# OB domain-containing protein (Archaea): binder substitution notes

Target, an archaeal OB domain-containing protein (possibly one domain of a longer chain): MIQIKISELSVGSSDVSIEGTVAEKGEVREVNTRFGSKKVCDFTIEDDSGKIKFSLWEEAIETAKEGDKVSVAGAYVTEWNGTLQLNIPRNGTFEVKK

Starting binder, an antibody Fv with heavy chain HC and light chain LC, each numbered sequentially from its first residue: VH: QVQLQESGPGLVKPSETLSLTCTVSGGSIDGYEYDWGWIRQPPGKGLEWIGSIYNGEETLYNPSLKSRVTISVDTSKNQFSLKMNSMTAADTAVYYCARQVWFFNRETYQIYGVAIDYWGQGTLVTVSS VL: QSALTQPPSVSGAPGQRVAISCTGSSANIGSPDGVHWYQQLPRTAPKLLIYGANKRYSGVPDRFSGSQSGTSASLVITGLQPEDEADYFCQSWDDSLKADVFGTGTKVTVL

Backbone model:
Amino acid sequence: MIQIKISELSVGSSDVSIEGTVAEKGEVREVNTRFGSKKVCDFTIEDDSGKIKFSLWEEAIETAKEGDKVSVAGAYVTEWNGTLQLNIPRNGTFEVKK
Amino acid sequence: QVQLQESGPGLVKPSETLSLTCTVSGGSIDGYEYDWGWIRQPPGKGLEWIGSIYNGEETLYNPSLKSRVTISVDTSKNQFSLKMNSMTAADTAVYYCARQVWFFNRETYQIYGVAIDYWGQGTLVTVSS
Amino acid sequence: QSALTQPPSVSGAPGQRVAISCTGSSANIGSPDGVHWYQQLPRTAPKLLIYGANKRYSGVPDRFSGSQSGTSASLVITGLQPEDEADYFCQSWDDSLKADVFGTGTKVTVL
């Protein structure tokens, strides 16, 4: 039911809901896969408790920019080199609030 | 803790179609950093990749099986399925569903591994007249 | 249909070192998707040990290690334990075939 603060996330957290602001939009990059090239863009989302890296894939990348207020639901957390990564599956919710 | 569980018939008649379903729990089937596949193992023998599906729509199949294999996703049930037509005795095997995770470098965005991190328990399918 | 070549069996006493080779080609082991190793205990599903040639999957003891040189890979088990008795398979994507390929499998026996 209730949104969680970014500082409360850990590796393996799933079905996560957070709200925050896009602090940074990284470069759009390409991952060459056996299914073809896939676009990914890492963002940083922050709330009053902290920041987390966050990826959007393909057409979803263009839905968000720095400064946007966003709501994320159904997300899961992974790790790369000690840095947490928030991920949204296709059936998760990512919304930019006006 | 993602778990995968195969379900379907254990006995199939020659020339008929095998239909198996994999139910995924503890995680979403719709992640962008992994794909979902089927592998089989004839009794006492090695492993053979059948195919995989990415993002519910893009498929790759073993070329030797491609003409008779279909893999599909039902997102609402968090399941993916295998259909294999024209079964013969040579298709008798344990069938596994699997999740394949894409390991890529978050600095260079180059893949350095694509490996199966979760396997189902396996289900024996016997093709018998 | 192609498979990666492994020795059919290797054996060692508890505490010893065993090595398992996996031989392929530039189309598979030599490709960017890497080579991976799985352990299959009797009558169970395989589980991931090593990915990307040399990276240990979460929870895998450090007595398991992997390496790659060109189109060949190796899995090494040091300090061999009775519970390491299993079948071991390597795996890689083959870009020429457009298929995942598995090794022929190696049975490890603990004496």

Everything below is computed, not measured: the structures are models, and each outcome comes from a structure prediction model's view of the interface, not from an assay.

## HC tyrosine 34 to glutamate with LC aspartate 33 to phenylalanine

Carrying HC tyrosine 34 to glutamate and LC aspartate 33 to phenylalanine, the candidate is predicted to be a stronger binder than the template, which at this point is the starting design. Both substitutions are kept, and the pair becomes the new template.

HC Tyr34, in CDR-H1, rests against the target's Tyr76; Glu34 makes very little contact there. LC Asp33, in CDR-L1, forms a salt bridge with the target's Arg34. Phe33 gives that up but covers more of the same loop, touching target Asn32, Thr33 and Arg34. HC Asp35 now forms a salt bridge with target Arg34, so the arginine still has an acidic partner. A plausible reading is that the larger aromatic side chain suits this loop, but the two substitutions arrive together and neither can be credited alone.

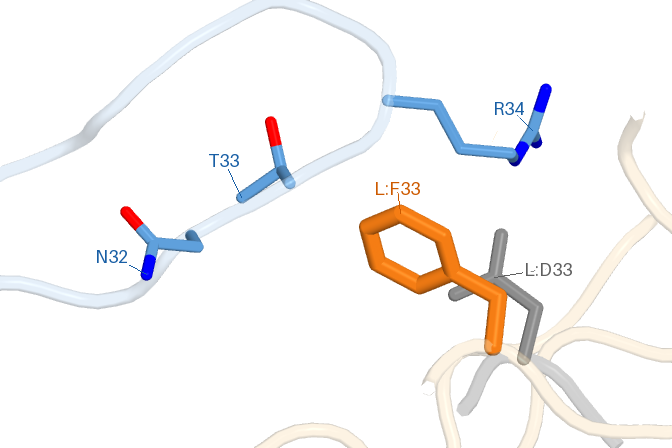
LC aspartate 33 to phenylalanine beside target Asn32, Thr33 and Arg34, with the old side chain in gray, the new one in orange and the target's residues in blue. The close-ups each come from a single predicted structure, whose polar contacts are dashed; the text follows the consensus of the predictions, so the two can differ.

## HC glutamine 100 to tryptophan

I'd call HC glutamine 100 to tryptophan neutral for predicted binding to the target. The template stays as it is.

HC Gln100 sits early in CDR-H3 and hardly meets the target's Arg34. Trp100 makes firm contact with that arginine. Elsewhere, HC Phe104 trades target Val31 for Trp57, HC Tyr109 gains Val31, and HC Asp30 loses its salt bridge with target Arg90. The added aromatic surface is probably offset by these other shifts, since a large new contact brings no expected gain.

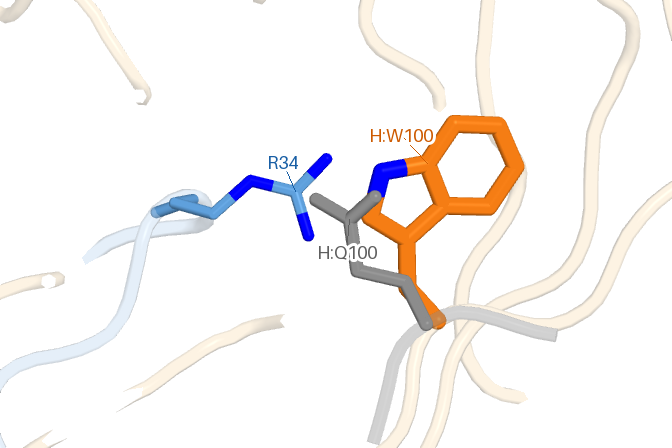
HC glutamine 100 to tryptophan next to target Arg34.

## HC arginine 106 to lysine

So here's the deal with the HC arginine 106 to lysine variant: it is predicted to bind the target about as well as the template does. It is not carried forward.

HC Arg106, in CDR-H3, has a salt bridge with the target's Asp42, a hydrogen bond to Ser55, and contacts with Trp80 and Gln85. Lys106 keeps the Trp80 contact and hydrogen-bonds to Gln85, but loses Asp42 and Ser55. HC Tyr109 picks up a hydrogen bond to Ser55 in the same model. Lysine preserves the positive charge, and the replacement polar contacts may be enough to balance what arginine provided.

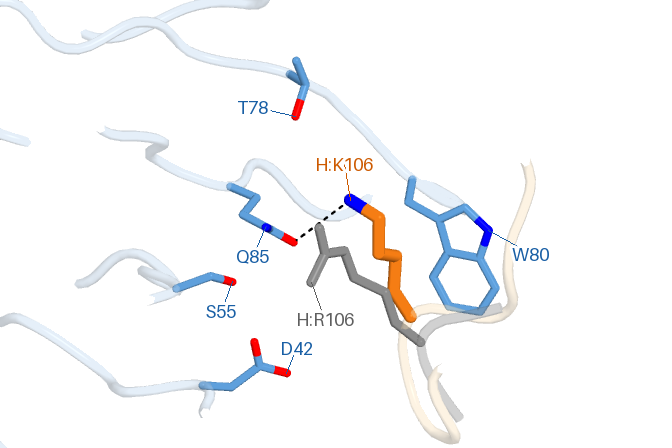
HC arginine 106 to lysine among target Asp42, Ser55, Thr78, Trp80 and Gln85.

## HC leucine 60 to glutamine

Carrying HC leucine 60 to glutamine, the candidate is probably no different a binder from the template, which remains in place.

HC Leu60, in CDR-H2, lies against the target's Arg34 and Phe35. Gln60 still touches Phe35, and its side chain hydrogen-bonds to the backbone of Arg34. HC Ser52 also gains a hydrogen bond to Arg34. The likely explanation is an even trade, with polar contacts replacing some of leucine's nonpolar contact at the edge of this loop.

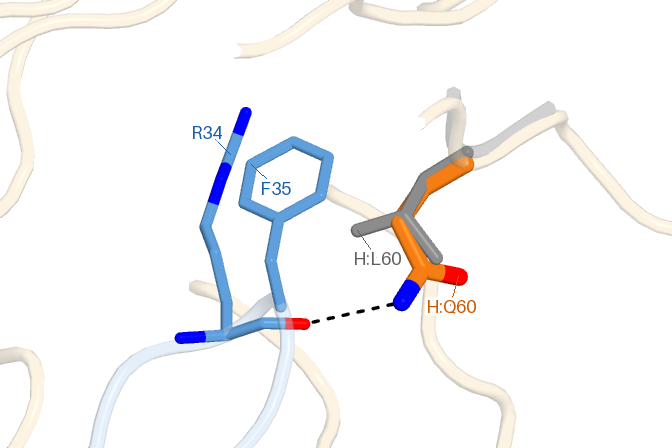
HC leucine 60 to glutamine beside target Arg34 and Phe35.

## HC tyrosine 54 to isoleucine

I'd call HC tyrosine 54 to isoleucine a predicted loser for binding the target. The template keeps its tyrosine.

HC Tyr54, in CDR-H2, touches the target's Phe35 and Lys38. Ile54 reaches only Phe35. HC Tyr32 moves onto Lys38 but leaves Pro89, and the backbone hydrogen bond between HC Asp30 and target Arg90 disappears. Isoleucine is greasy enough for Phe35 but is smaller than tyrosine and has no ring, which probably leaves this patch less well covered.

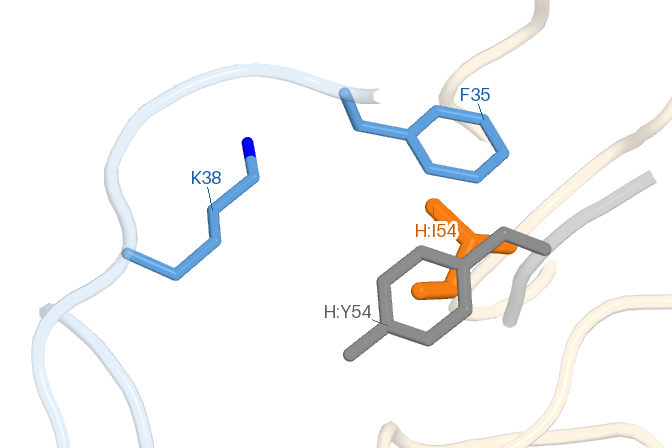
HC tyrosine 54 to isoleucine near target Phe35 and Lys38.

## HC tyrosine 109 to phenylalanine

So here's the deal with the HC tyrosine 109 to phenylalanine variant: the prediction has it binding the target about the same as the template. It is set aside.

HC Tyr109, in CDR-H3, sits against the target's Arg29, Val40 and Asp42 and hydrogen-bonds to Asp42. Phe109 has no hydroxyl, so that hydrogen bond goes, but the ring keeps all three neighbors and adds Val31. HC Glu34 also gains a hydrogen bond to target Tyr76. The inference is that the aromatic ring matters more here than the hydroxyl.

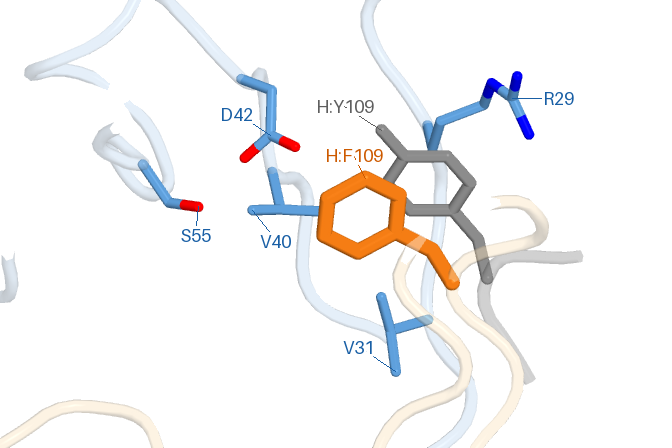
HC tyrosine 109 to phenylalanine surrounded by target Arg29, Val31, Val40, Asp42 and Ser55.

## HC tyrosine 32 to leucine with HC phenylalanine 104 to valine

Carrying HC tyrosine 32 to leucine and HC phenylalanine 104 to valine, the candidate is probably a weaker binder than the template. Neither substitution is retained.

HC Tyr32, in CDR-H1, spans the target's Trp57, Pro89 and Arg90; Leu32 touches only Trp57. HC Phe104, in CDR-H3, contacts Val31 while its backbone hydrogen-bonds to Trp80. Val104 keeps the backbone hydrogen bond but loses Val31. Both positions swap an aromatic ring for a smaller aliphatic side chain, and the shrinking contact is a reasonable explanation. How the loss divides between them is unknown.

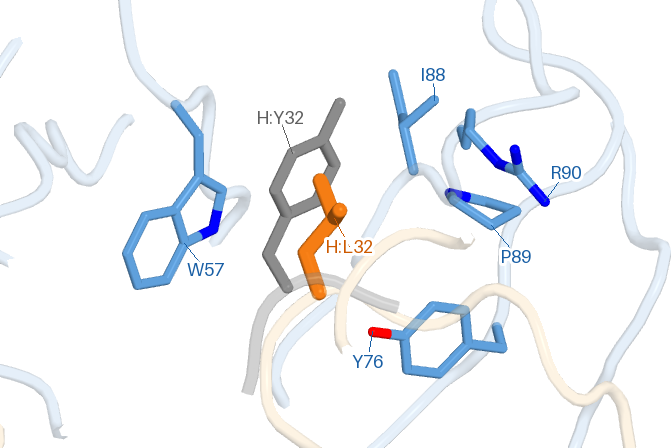
HC tyrosine 32 to leucine facing target Trp57, Tyr76, Ile88, Pro89 and Arg90.

## HC glutamate 33 to asparagine with HC tyrosine 54 to phenylalanine

I'd call HC glutamate 33 to asparagine with HC tyrosine 54 to phenylalanine a heavy loser for predicted binding to the target, far behind the template. Both are dropped.

HC Glu33, in CDR-H1, contacts the target's Trp57; Asn33 hydrogen-bonds to Tyr76 instead. In CDR-H2, Phe54 holds on to both of tyrosine's neighbors, Phe35 and Lys38. Around them, HC Asp30 loses its salt bridge with target Arg90, HC Tyr32 leaves Pro89, and HC Thr75 leaves Asn91. Removing the negative charge at 33 may contribute, but the pair is not separated, and the contacts alone don't account for so large a drop.

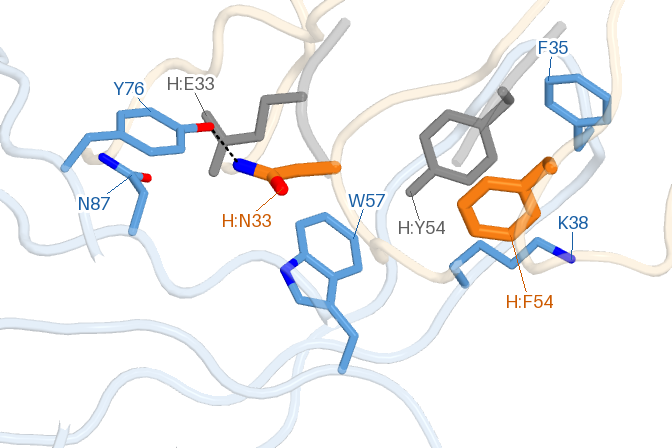
HC glutamate 33 to asparagine and tyrosine 54 to phenylalanine, with target Phe35, Lys38, Trp57, Tyr76 and Asn87.

## HC aspartate 35 to asparagine with HC tyrosine 109 to asparagine

So here's the deal with the HC aspartate 35 to asparagine and HC tyrosine 109 to asparagine variant: it is predicted to bind the target far worse than the template, which is left unchanged.

HC Asp35, in CDR-H1, forms a salt bridge with the target's Arg34 and touches Phe35. Asn35 keeps only the Phe35 contact. In CDR-H3, Asn109 still meets Arg29 but loses Val40 and Asp42. LC Phe33 also comes away from Arg34. An uncharged side chain cannot form the salt bridge, and a small polar one cannot replace tyrosine's ring, so either change could plausibly hurt. This candidate does not show which one dominates.

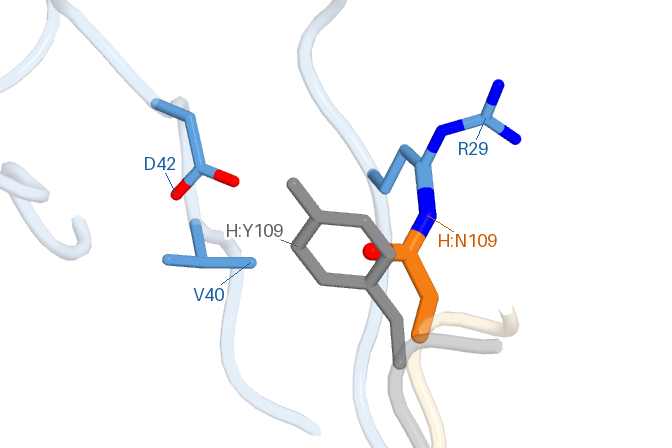
HC tyrosine 109 to asparagine near target Arg29, Val40 and Asp42.

## HC aspartate 35 to glutamate

Carrying HC aspartate 35 to glutamate, the candidate is probably no different a binder from the template. Aspartate stays.

Glu35 repeats both of Asp35's interactions, the salt bridge with the target's Arg34 and the contact with Phe35. The one notable change is nearby, where HC Trp102 moves from Phe35 to target Trp57. Glutamate is longer but carries the same negative charge, which likely explains why this template tolerates it.

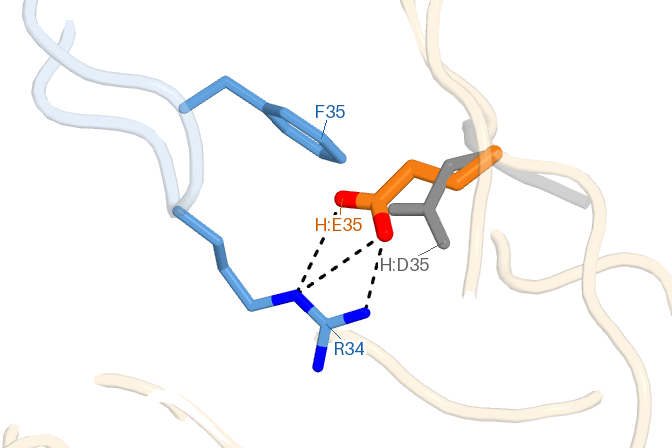
HC aspartate 35 to glutamate opposite target Arg34 and Phe35.

## HC glycine 56 to glutamate

I'd call HC glycine 56 to glutamate neutral for binding the target, as far as the prediction goes. It is not adopted.

HC Gly56, in CDR-H2, only grazes the target's Arg90, and Glu56 does no more. Despite its opposite charge, the new side chain forms no salt bridge with the arginine. HC Asp30 swaps its own salt bridge with Arg90 for a hydrogen bond to Asn91, and HC Thr75 leaves Asn91. With so little direct contact before or after, a flat result seems reasonable.

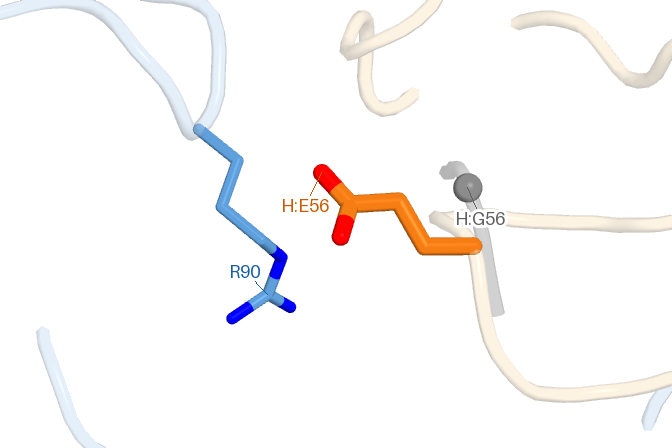
HC glycine 56 to glutamate near target Arg90.

## HC asparagine 55 to leucine

So here's the deal with the HC asparagine 55 to leucine variant: it is predicted to bind the target better than the template. Leu55 is kept, joining HC Glu34 and LC Phe33 in the new template.

HC Asn55, in CDR-H2, contacts the target's Arg90 and hydrogen-bonds to it through its own backbone. Leu55 does both as well. The difference appears around it: HC Glu57 gains a salt bridge with Arg90, while LC Asp100 loses one with Arg34. Leucine may add useful nonpolar contact against the arginine's long side chain, though the listed contacts don't prove that this drives the gain.

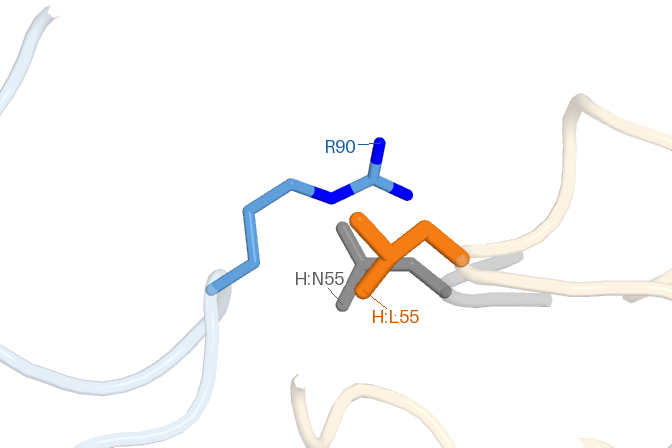
HC asparagine 55 to leucine against target Arg90.

## HC aspartate 35 to serine

Carrying HC aspartate 35 to serine, the candidate is probably a far weaker binder than the template. Aspartate is retained.

Ser35 still touches the target's Phe35 but has no charge to pair with Arg34, so the salt bridge is gone. HC Asp30 also loses its salt bridge with Arg90, and HC Tyr32 leaves Pro89. New hydrogen bonds to Arg90, from HC Tyr54 and from the backbones of Asp30 and Gly31, don't compensate. As a single substitution, this points to a negative charge at 35 as important, in line with the earlier asparagine pair and the tolerated glutamate.

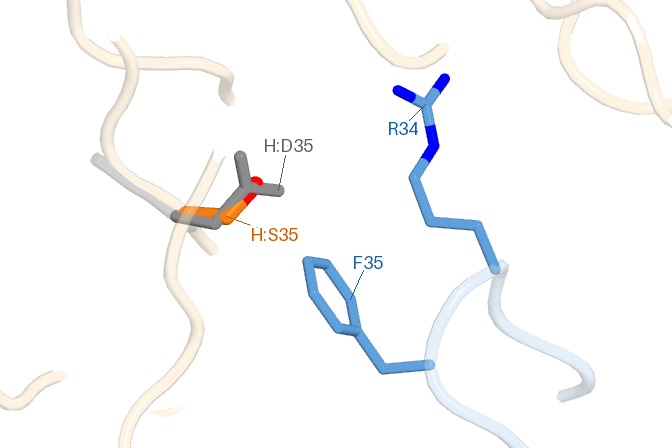
HC aspartate 35 to serine facing target Arg34 and Phe35.

## HC aspartate 30 to leucine

I'd call HC aspartate 30 to leucine a predicted winner for binding the target. Leu30 is carried forward into the template.

HC Asp30, in CDR-H1, forms a salt bridge with the target's Arg90, shares a backbone hydrogen bond with it, and touches Asn91. Leu30 loses the salt bridge but keeps everything else. HC Glu57 already supplies a negative charge to Arg90 in this template, so Asp30's charge is probably dispensable, leaving room for a nonpolar side chain.

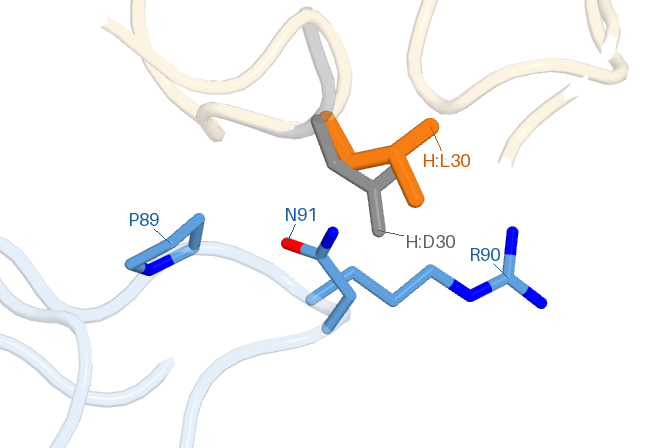
HC aspartate 30 to leucine beside target Pro89, Arg90 and Asn91.

## HC glycine 31 to glutamate with HC asparagine 105 to proline

So here's the deal with the HC glycine 31 to glutamate and HC asparagine 105 to proline variant: the model expects it to bind the target worse than the template. Both are discarded.

HC Gly31, in CDR-H1, has only slight contact with the target's Tyr76 and Pro89. Glu31 sits against Tyr76, and its backbone hydrogen-bonds to Arg90. In CDR-H3, Pro105 keeps asparagine's contact with Trp80. The losses lie elsewhere: HC Glu34 no longer hydrogen-bonds to Tyr76, HC Glu58 leaves Phe35, and the backbone of HC Phe104 loses its hydrogen bond to Trp80. These probably outweigh the gains, but the blame can't be assigned to either substitution.

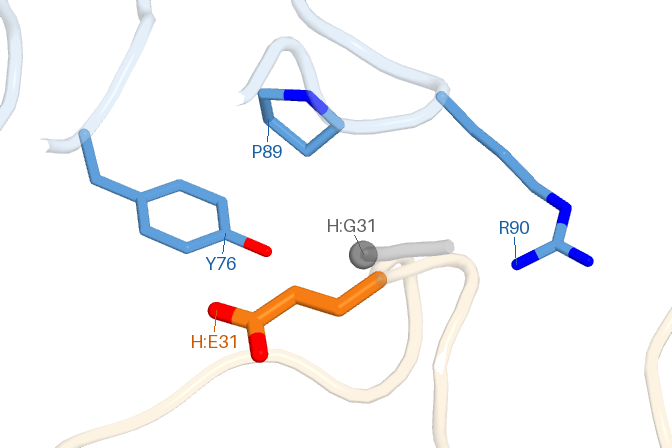
HC glycine 31 to glutamate near target Tyr76, Pro89 and Arg90.

## HC aspartate 35 to glutamate, on the newer template

Carrying HC aspartate 35 to glutamate again, now alongside Leu30 and Leu55, the candidate is probably a weaker binder than the template. Aspartate stays once more.

Glu35 again keeps the salt bridge with the target's Arg34 and the contact with Phe35. HC Trp102 leaves Phe35 for Trp57, and LC Phe33 loses Asn32. HC Tyr54 gains Lys38 and HC Phe104 gains Trp57, yet the prediction still falls. The contacts don't clearly explain why; the longer side chain may simply fit less well in this version of the interface.

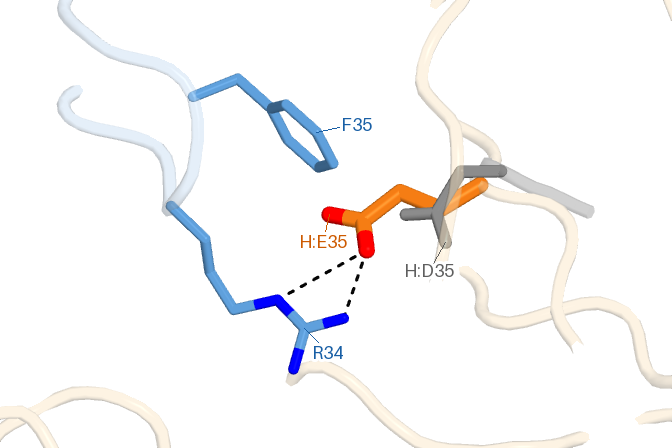
HC aspartate 35 to glutamate on the newer template, with target Arg34 and Phe35.

## HC threonine 108 to serine

I'd call HC threonine 108 to serine neutral for predicted binding to the target. The template is unchanged.

HC Thr108, in CDR-H3, has only marginal contact with the target's Arg29, and Ser108 is the same. Serine keeps the hydroxyl and loses just a methyl group, so a small change at a lightly used position probably has little to act on.

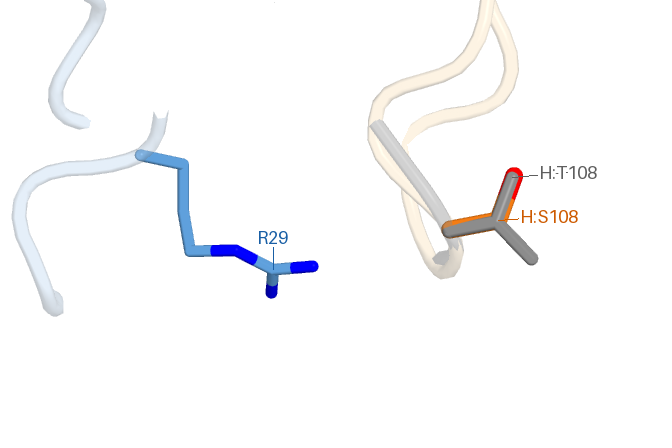
HC threonine 108 to serine near target Arg29.

## HC glycine 31 to alanine

So here's the deal with the HC glycine 31 to alanine variant: it is predicted to bind the target about the same as the template. Glycine remains.

Ala31 gains contact with the target's Tyr76, while HC Glu34 loses its hydrogen bond to that same residue. The likely reading is a small nonpolar gain cancelled by a small polar loss. Alanine being tolerated says little about the much larger, charged glutamate tried here earlier.

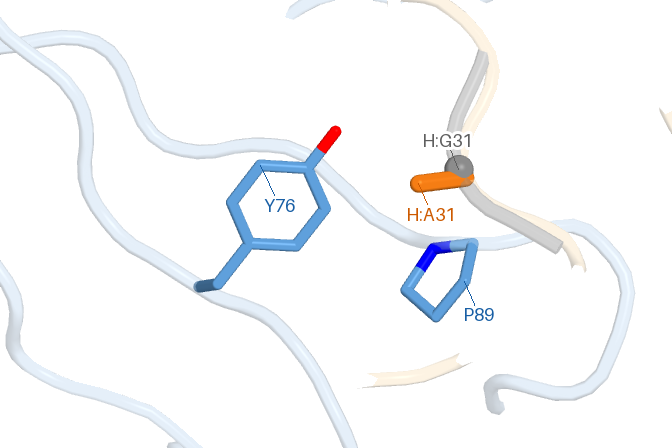
HC glycine 31 to alanine beside target Tyr76 and Pro89.

## Resulting design

The best design overall carries HC Glu34, HC Leu55, HC Leu30 and LC Phe33, and is predicted to be a far stronger binder than the starting design.

Final binder, HC and LC: VH: QVQLQESGPGLVKPSETLSLTCTVSGGSILGYEEDWGWIRQPPGKGLEWIGSIYLGEETLYNPSLKSRVTISVDTSKNQFSLKMNSMTAADTAVYYCARQVWFFNRETYQIYGVAIDYWGQGTLVTVSS VL: QSALTQPPSVSGAPGQRVAISCTGSSANIGSPFGVHWYQQLPRTAPKLLIYGANKRYSGVPDRFSGSQSGTSASLVITGLQPEDEADYFCQSWDDSLKADVFGTGTKVTVL

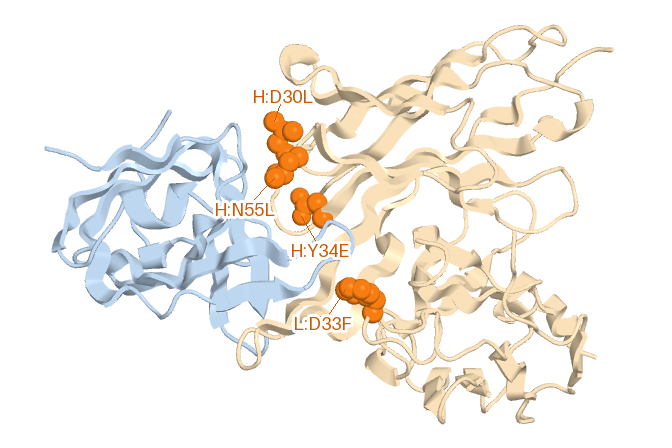
The whole final complex, target in pale blue and binder in pale orange, with the side chains that differ from the start shown as orange spheres.

## What this target wants from a binder

The predictions favor an acidic side chain at HC 35, facing the target's Arg34. Serine there is far worse, and asparagine is too when paired with a change at 109. Aspartate is the safer acid, since glutamate holds level on one template and slips on a later one.

Around the target's Arg90, they favor leucine at HC 30 and HC 55, with HC Glu57 supplying the charge. Not every arginine contact needs its own salt bridge.

Aromatic side chains look valuable along the rest of the interface. HC 54 prefers tyrosine to isoleucine; phenylalanine was tried only with a change at 33, so its own effect is open. HC 109 accepts tyrosine or phenylalanine, while asparagine appears only in a failing pair. Keeping HC Tyr32 and Phe104 is prudent, though their smaller replacements were tested only together. LC Phe33 and HC Glu34 also came as a pair, so their separate value is unknown.

HC 60, 100 and 106 tolerate the swaps tried, as do the lightly used 56 and 108. HC 31 accepts alanine, but glutamate there, combined with proline at 105, is predicted to cost binding. The main things to avoid are removing the negative charge at HC 35 and trading the aromatic contacts for smaller side chains.